Tuning a nanobody against an LprI-like protein

Target, a lysozyme inhibitor LprI-like N-terminal domain-containing protein from Alphaproteobacteria: MFALILVGSLLASSQVKPSSQAEVRDICSLQNFSQVAFGNCLKAYVGESATRLATAERDAVARIENWDEDVRYRAQARGALATSNAEFLRFRARECGFASALAGGSIGTAREHWQLACVYELNISRAASLDGFVAGLPQRGS

Starting nanobody: EVQLVESGGGLVQAGGSLRLSCVASGIISGMADMAWYRQPPGNERDWVATILDDLTFYADSVKGRFTVSRDNAKNTLYLQMNSLEPEDTATYYCWDERRRIWGQGTLVTVSS

In silico complex, binder last:
Amino acid sequence: MFALILVGSLLASSQVKPSSQAEVRDICSLQNFSQVAFGNCLKAYVGESATRLATAERDAVARIENWDEDVRYRAQARGALATSNAEFLRFRARECGFASALAGGSIGTAREHWQLACVYELNISRAASLDGFVAGLPQRGS
Amino acid sequence: EVQLVESGGGLVQAGGSLRLSCVASGIISGMADMAWYRQPPGNERDWVATILDDLTFYADSVKGRFTVSRDNAKNTLYLQMNSLEPEDTATYYCWDERRRIWGQGTLVTVSS
Repeated sequence: MFALILVGSLLASSQVKPSSQAEVRDICSLQNFSQVAFGNCLKAYVGESATRLATAERDAVARIENWDEDVRYRAQARGALATSNAEFLRFRARECGFASALAGGSIGTAREHWQLACVYELNISRAASLDGFVAGLPQRGS
Repeated sequence: EVQLVESGGGLVQAGGSLRLSCVASGIISGMADMAWYRQPPGNERDWVATILDDLTFYADSVKGRFTVSRDNAKNTLYLQMNSLEPEDTATYYCWDERRRIWGQGTLVTVSS
């Protein structure tokens, strides 16, 4: 008779980590009413994202090192990954410095909050990209 | 090969200050994601502070007393520790998150 519209509610989305700057800011603003509490929430998400990224980098190295391929090409891929990781760090710093600058002459905490949200998104996106790159590499002994 | 070497630990009275240094040696492209950890005697290693780009993060127990900073020109990470308490007694370790390497540690002892 009546269709329930609750399927796909906020409860379902709360099990999924935020993936964008807007999502992480929205989540942190809903539960934290002071600038300090809001900033601490963003910092917690950034910490989790840094761990997620470090894990993805380590896993990518492991999959390349166990890639069922000639050692020459495995070494070339590891070198390319190292270069790509270094350039990502430079990009993250510059991109999120730009994001921070868009807060303009606002209070300094607003600049930091924009930067934190930017860093979160870039870390999550980079981690997913790395996982995707190496997912299909044939592994020795499998 | 990158190595991390901490220095600046020692014996200090409660209420005093110390500054720890962690120098990265070898071929490096910067110290973007670095942290300080500490291991109190007989306990596990605890997170103290993180620096990520120019963002800083602190454990609640050290907020307002400790400051992490970095000098990229010298490949050096710092931990300024003020208002030290006996519970800050630990071996302090530098951690490079991206390279997944630890320093050797430097002992800080805070006496009453």

The site is mostly helical, mixing hydrophobic and charged side chains. The nanobody meets it with all three CDR loops, numbered here sequentially along the chain. Every structure and outcome below is a model's prediction, not a laboratory measurement. Each round mutates the running best, initially the starting nanobody, and is compared with it.

1. L55F, in CDR2, is predicted to bind more weakly. Leucine rests against target Q115 and L116, whereas the phenylalanine variant has no reliable pose. A rigid ring may fit this surface poorly.

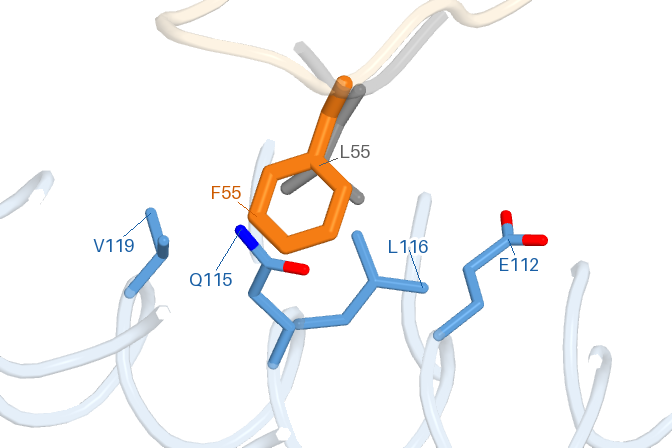
L55F near target Q115 and L116, with the old side chain gray, the new one orange and target residues blue. These views use one predicted model apiece and draw its polar contacts as dashes; the text follows the consensus of the predictions, so the two can differ.

2. A32F in CDR1 and R98N in CDR3 together weaken predicted binding. Both original residues touch target L89, and R98 also forms a salt bridge with target E57. The variant cannot be placed confidently, and neither mutation can be blamed individually.

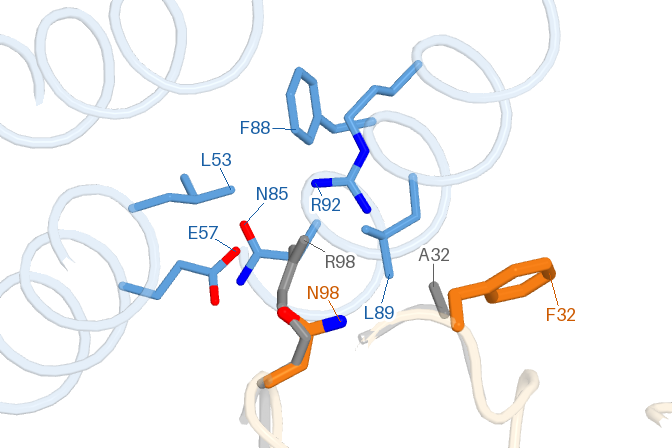
A32F and R98N overlaid on the earlier pose, near target E57, L89 and R92.

3. With R98F, the nanobody is again expected to bind more weakly. Phenylalanine removes a positive charge close to target R92 but cannot pair with target E57. No dependable pose emerges, perhaps because this spot needs a polar partner.

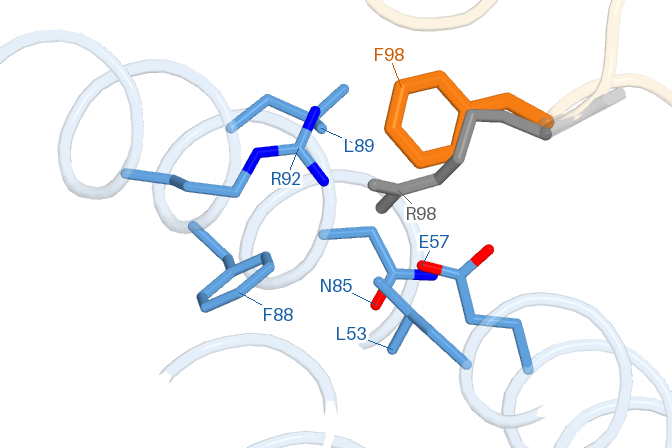
R98F overlaid on the earlier pose, near target E57, L89 and R92.

4. M31L and A32F, both in CDR1, are predicted to bind more tightly, and this variant becomes the running best. Position 31 makes no steady contact before or after, while F32 extends alanine's contact with target L89 to R90. Elsewhere, binder Y37 and R98 gain hydrogen bonds to the backbone of target M1 and A50, respectively, and R98 meets target A54. The ring plausibly covers more surface, but the credit belongs to the pair.

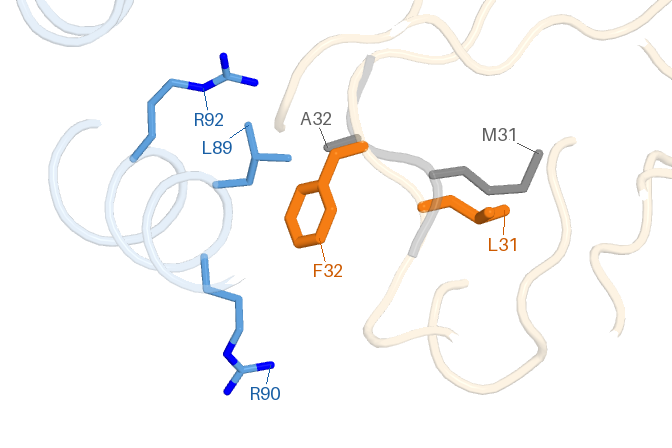
M31L and A32F, with target L89, R90 and R92.

5. F32A with T50Q in CDR2 makes predicted binding far weaker, leaving no trustworthy pose. Alanine gives up the ring that lies against target L89 and R90. Binder T50 has no steady contact to lose, though its replacement could also contribute.

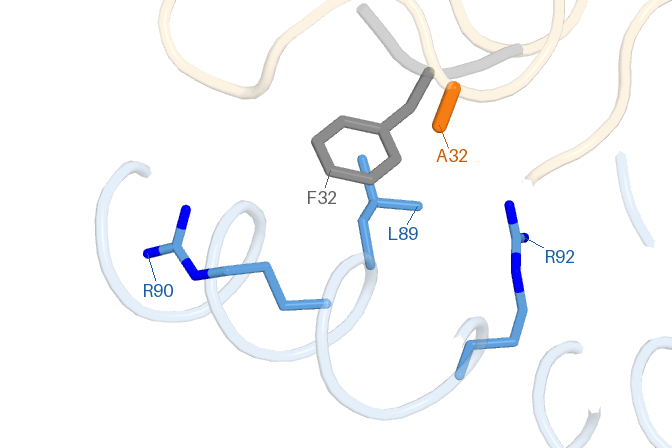
F32A beside target L89, R90 and R92.

6. D53E in CDR2 plus R98E is predicted to bind much more weakly. Binder D53 forms a salt bridge with target R92, which a longer acid might misalign, and E98 would face target E57 with a like charge. The pose is too uncertain to check either idea.

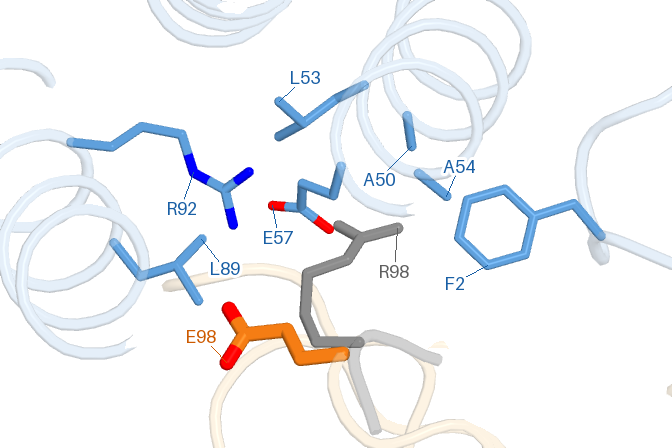
R98E overlaid on the earlier pose, near target E57 and R92.

7. D33N, L52R, D53Q and R98A sharply weaken computed binding, and no clear pose remains. Binder D33, in CDR1, and D53 lose the charges that pair with target R92, while a positive charge replaces the leucine beside it. A98 also cannot bridge to target E57. Any of these could be costly.

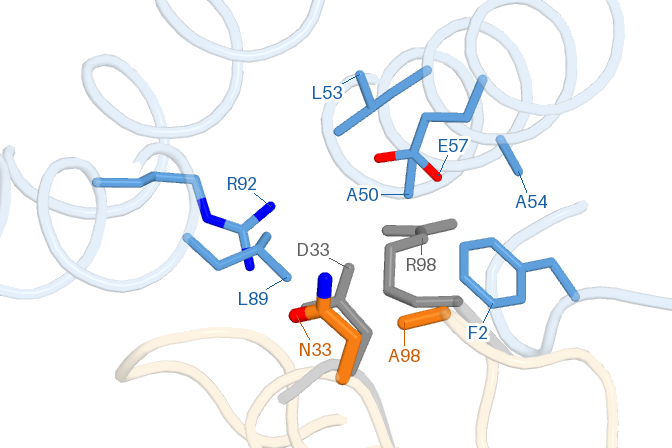
R98A and D33N overlaid on the earlier pose, near target E57 and R92.

8. L55I is predicted to bind more weakly. Isoleucine keeps leucine's contacts with target Q115 and L116. Binder L52 gains contact with target V46, while binder Y37 loses its hydrogen bond to target M1. Together with round 1, this suggests that shape matters here as well as hydrophobicity.

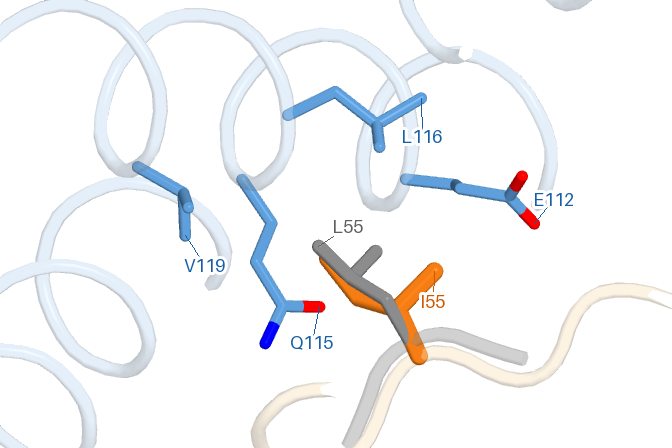
L55I beside target E112, Q115, L116 and V119.

9. R100D, in CDR3, yields weaker predicted binding and an uncertain pose. R100 lies against target R58 despite their like charges, so an acid looks attractive on paper. Arginines can stack, however, and short aspartate may forfeit that contact.

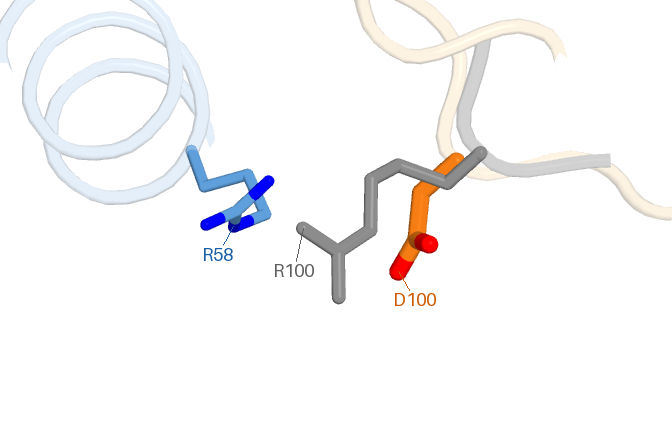
R100D beside target R58.

10. After F57L, in CDR2, the nanobody is expected to bind far more weakly. The ring sits among target L4, K43, V46 and L116, and the variant has no settled pose. Leucine is probably too small to fill this largely hydrophobic patch.

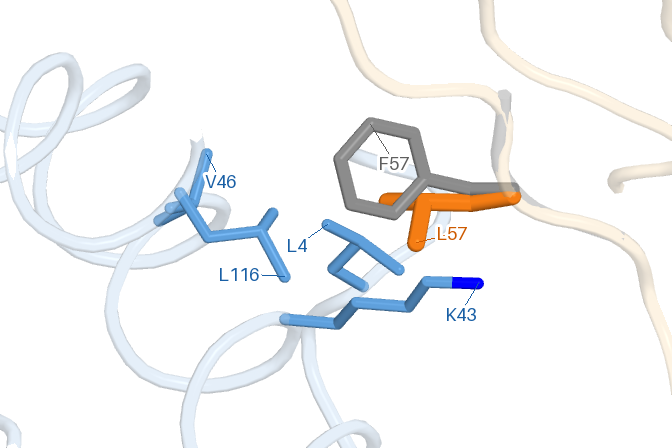
F57L overlaid on the earlier pose, among target L4, K43, V46 and L116.

11. F32Y, L52I, F57L and R98Q are together predicted to bind much more weakly, with no reliable placement. They alter contacts across the site, from target V46 to E57, L89 and V119. F57L is damaging alone, so little can be learned about the others.

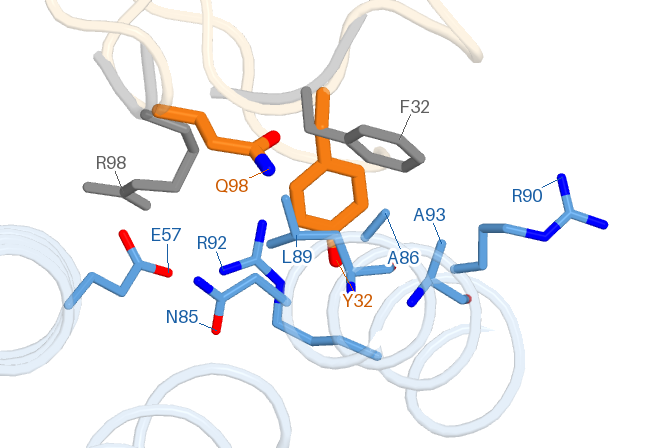
R98Q and F32Y overlaid on the earlier pose, near target E57, L89 and R90.

12. T50N, L52V, D53A and T56A, all in CDR2, cause a large drop in predicted binding. A53 cannot form the salt bridge to target R92, and V52 offers less bulk against target R92 and V119. The threonines have little contact to lose, T56 only grazing target K43. Without a credible pose, the cause stays open.

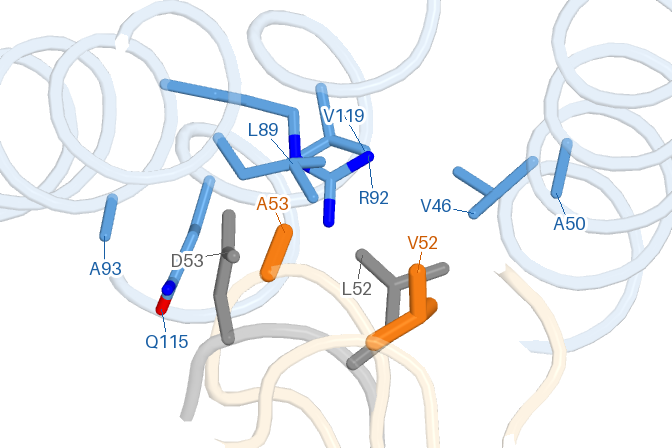
L52V and D53A overlaid on the earlier pose, near target R92, A93 and V119.

13. T50V alone is predicted to bind far more weakly, and its pose is unresolved. Contacts do not explain this, since binder T50 has no steady partner on the target. Valine is similar in size, so threonine's hydroxyl may support the nanobody's own structure.

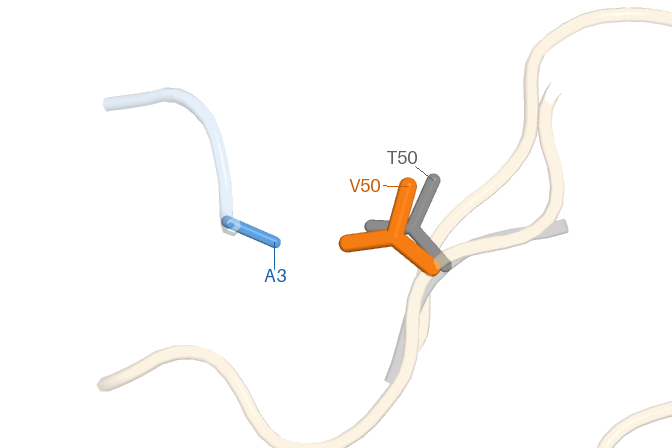
T50V overlaid on the earlier pose, near target A3.

14. F32H with R100G leaves modelled binding much weaker and the placement doubtful. Histidine offers target L89 and R90 a smaller, more polar ring, and glycine has no side chain to lay against target R58. Either loss could matter.

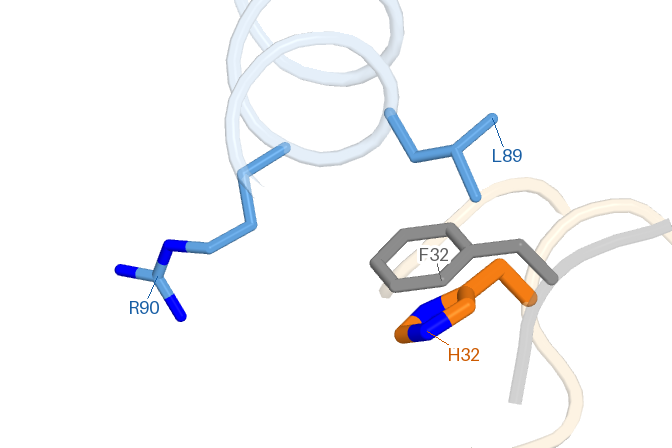
F32H beside target L89 and R90.

15. D53I, L55G, F57L and E97D are expected to bind far more weakly, with no convincing pose. Besides repeating F57L, they remove an acid paired with target R92, strip the side chain from target Q115 and L116, and shorten the CDR3 residue touching target F2. Their effects cannot be separated.

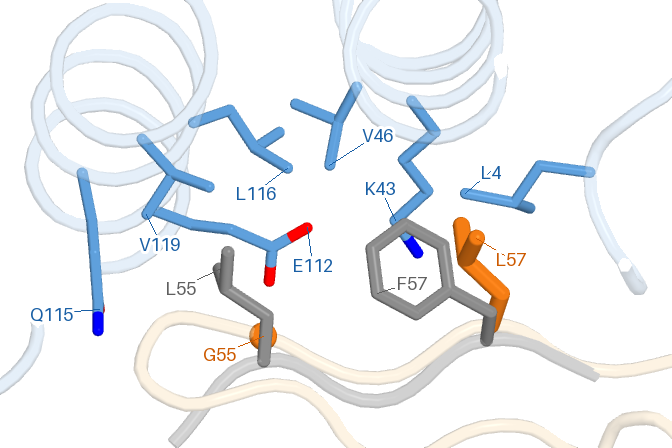
F57L and L55G overlaid on the earlier pose, near target K43, V46, Q115 and L116.

16. I28L, S29Y, L52I and E97L are predicted to bind more tightly, giving a new running best. In CDR1, position 28 still makes no steady contact. Where S29 only brushes target A86 and R90, Y29 rests on A86 and makes a backbone hydrogen bond to R90. Other contacts loosen: I52 only grazes its target neighbors, L97 trades target F2 for a light touch on A54, and the links from binder Y37 to target M1 and binder R98 to target A54 disappear. Tyrosine's added surface is a plausible source of the gain, but it is not tested alone.

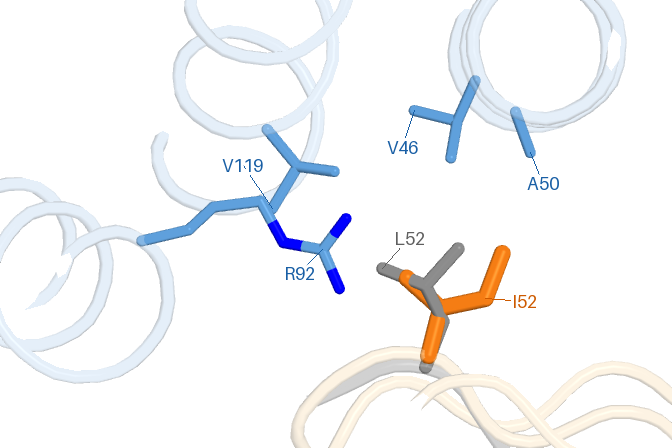
L52I among target V46, A50, R92 and V119.

17. R98N tightens predicted binding and is carried forward. Asparagine replaces the salt bridge to target E57 with a hydrogen bond and keeps contact with target L89. It gives up the bond to the backbone of target A50 but no longer holds a positive charge near target R92, which may explain the benefit. Binder L55 and L97 also gain contacts with target E112 and F2, respectively. The same mutation is part of a weaker variant in round 2, so its value likely depends on the surrounding sequence.

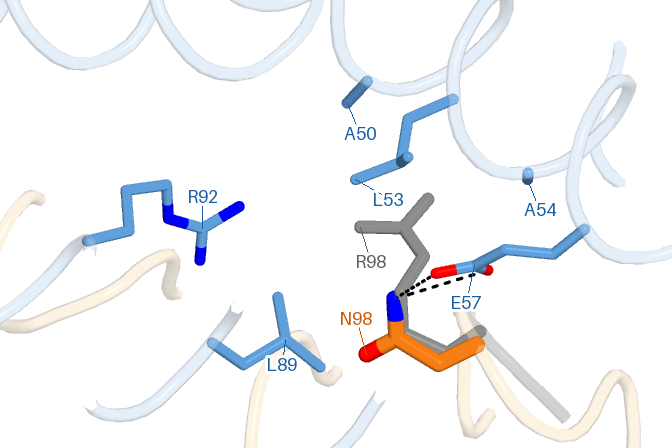
R98N near target E57, L89 and R92.

The best design overall carries I28L, S29Y, M31L, A32F, L52I, E97L and R98N. It has a confidently modelled interface and is predicted to bind far more tightly than the start.

Final nanobody: EVQLVESGGGLVQAGGSLRLSCVASGILYGLFDMAWYRQPPGNERDWVATIIDDLTFYADSVKGRFTVSRDNAKNTLYLQMNSLEPEDTATYYCWDLNRRIWGQGTLVTVSS

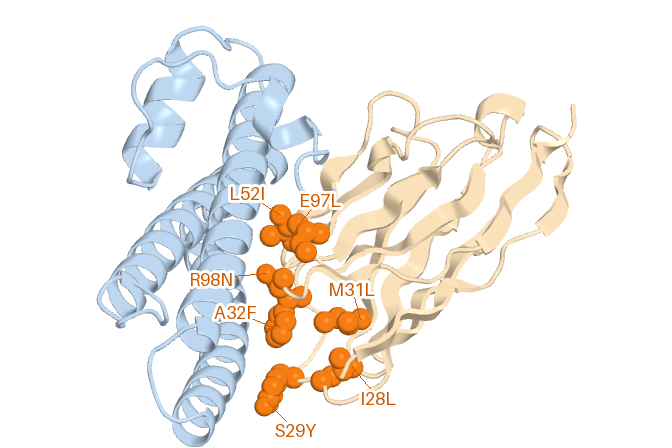
The final complex, target pale blue and nanobody pale orange, with side chains that differ from the start as orange spheres.

For this target, the predictions favor aromatic rings at binder positions 29 and 32, covering target A82, A86, L89 and R90, though neither ring is tested alone. They favor keeping binder D33 and D53 paired with target R92, and binder D54 hydrogen-bonded to target Q115. Position 55 prefers leucine, and position 57 phenylalanine, against the surface around target L116. In the final setting, neutral, polar asparagine at 98 suits target E57 without bringing a like charge near target R92.

The predictions argue against shrinking F57, reshaping L55, or putting phenylalanine at 98 or aspartate at 100. They also favor leaving binder T50 alone, even though it makes no steady contact with the target.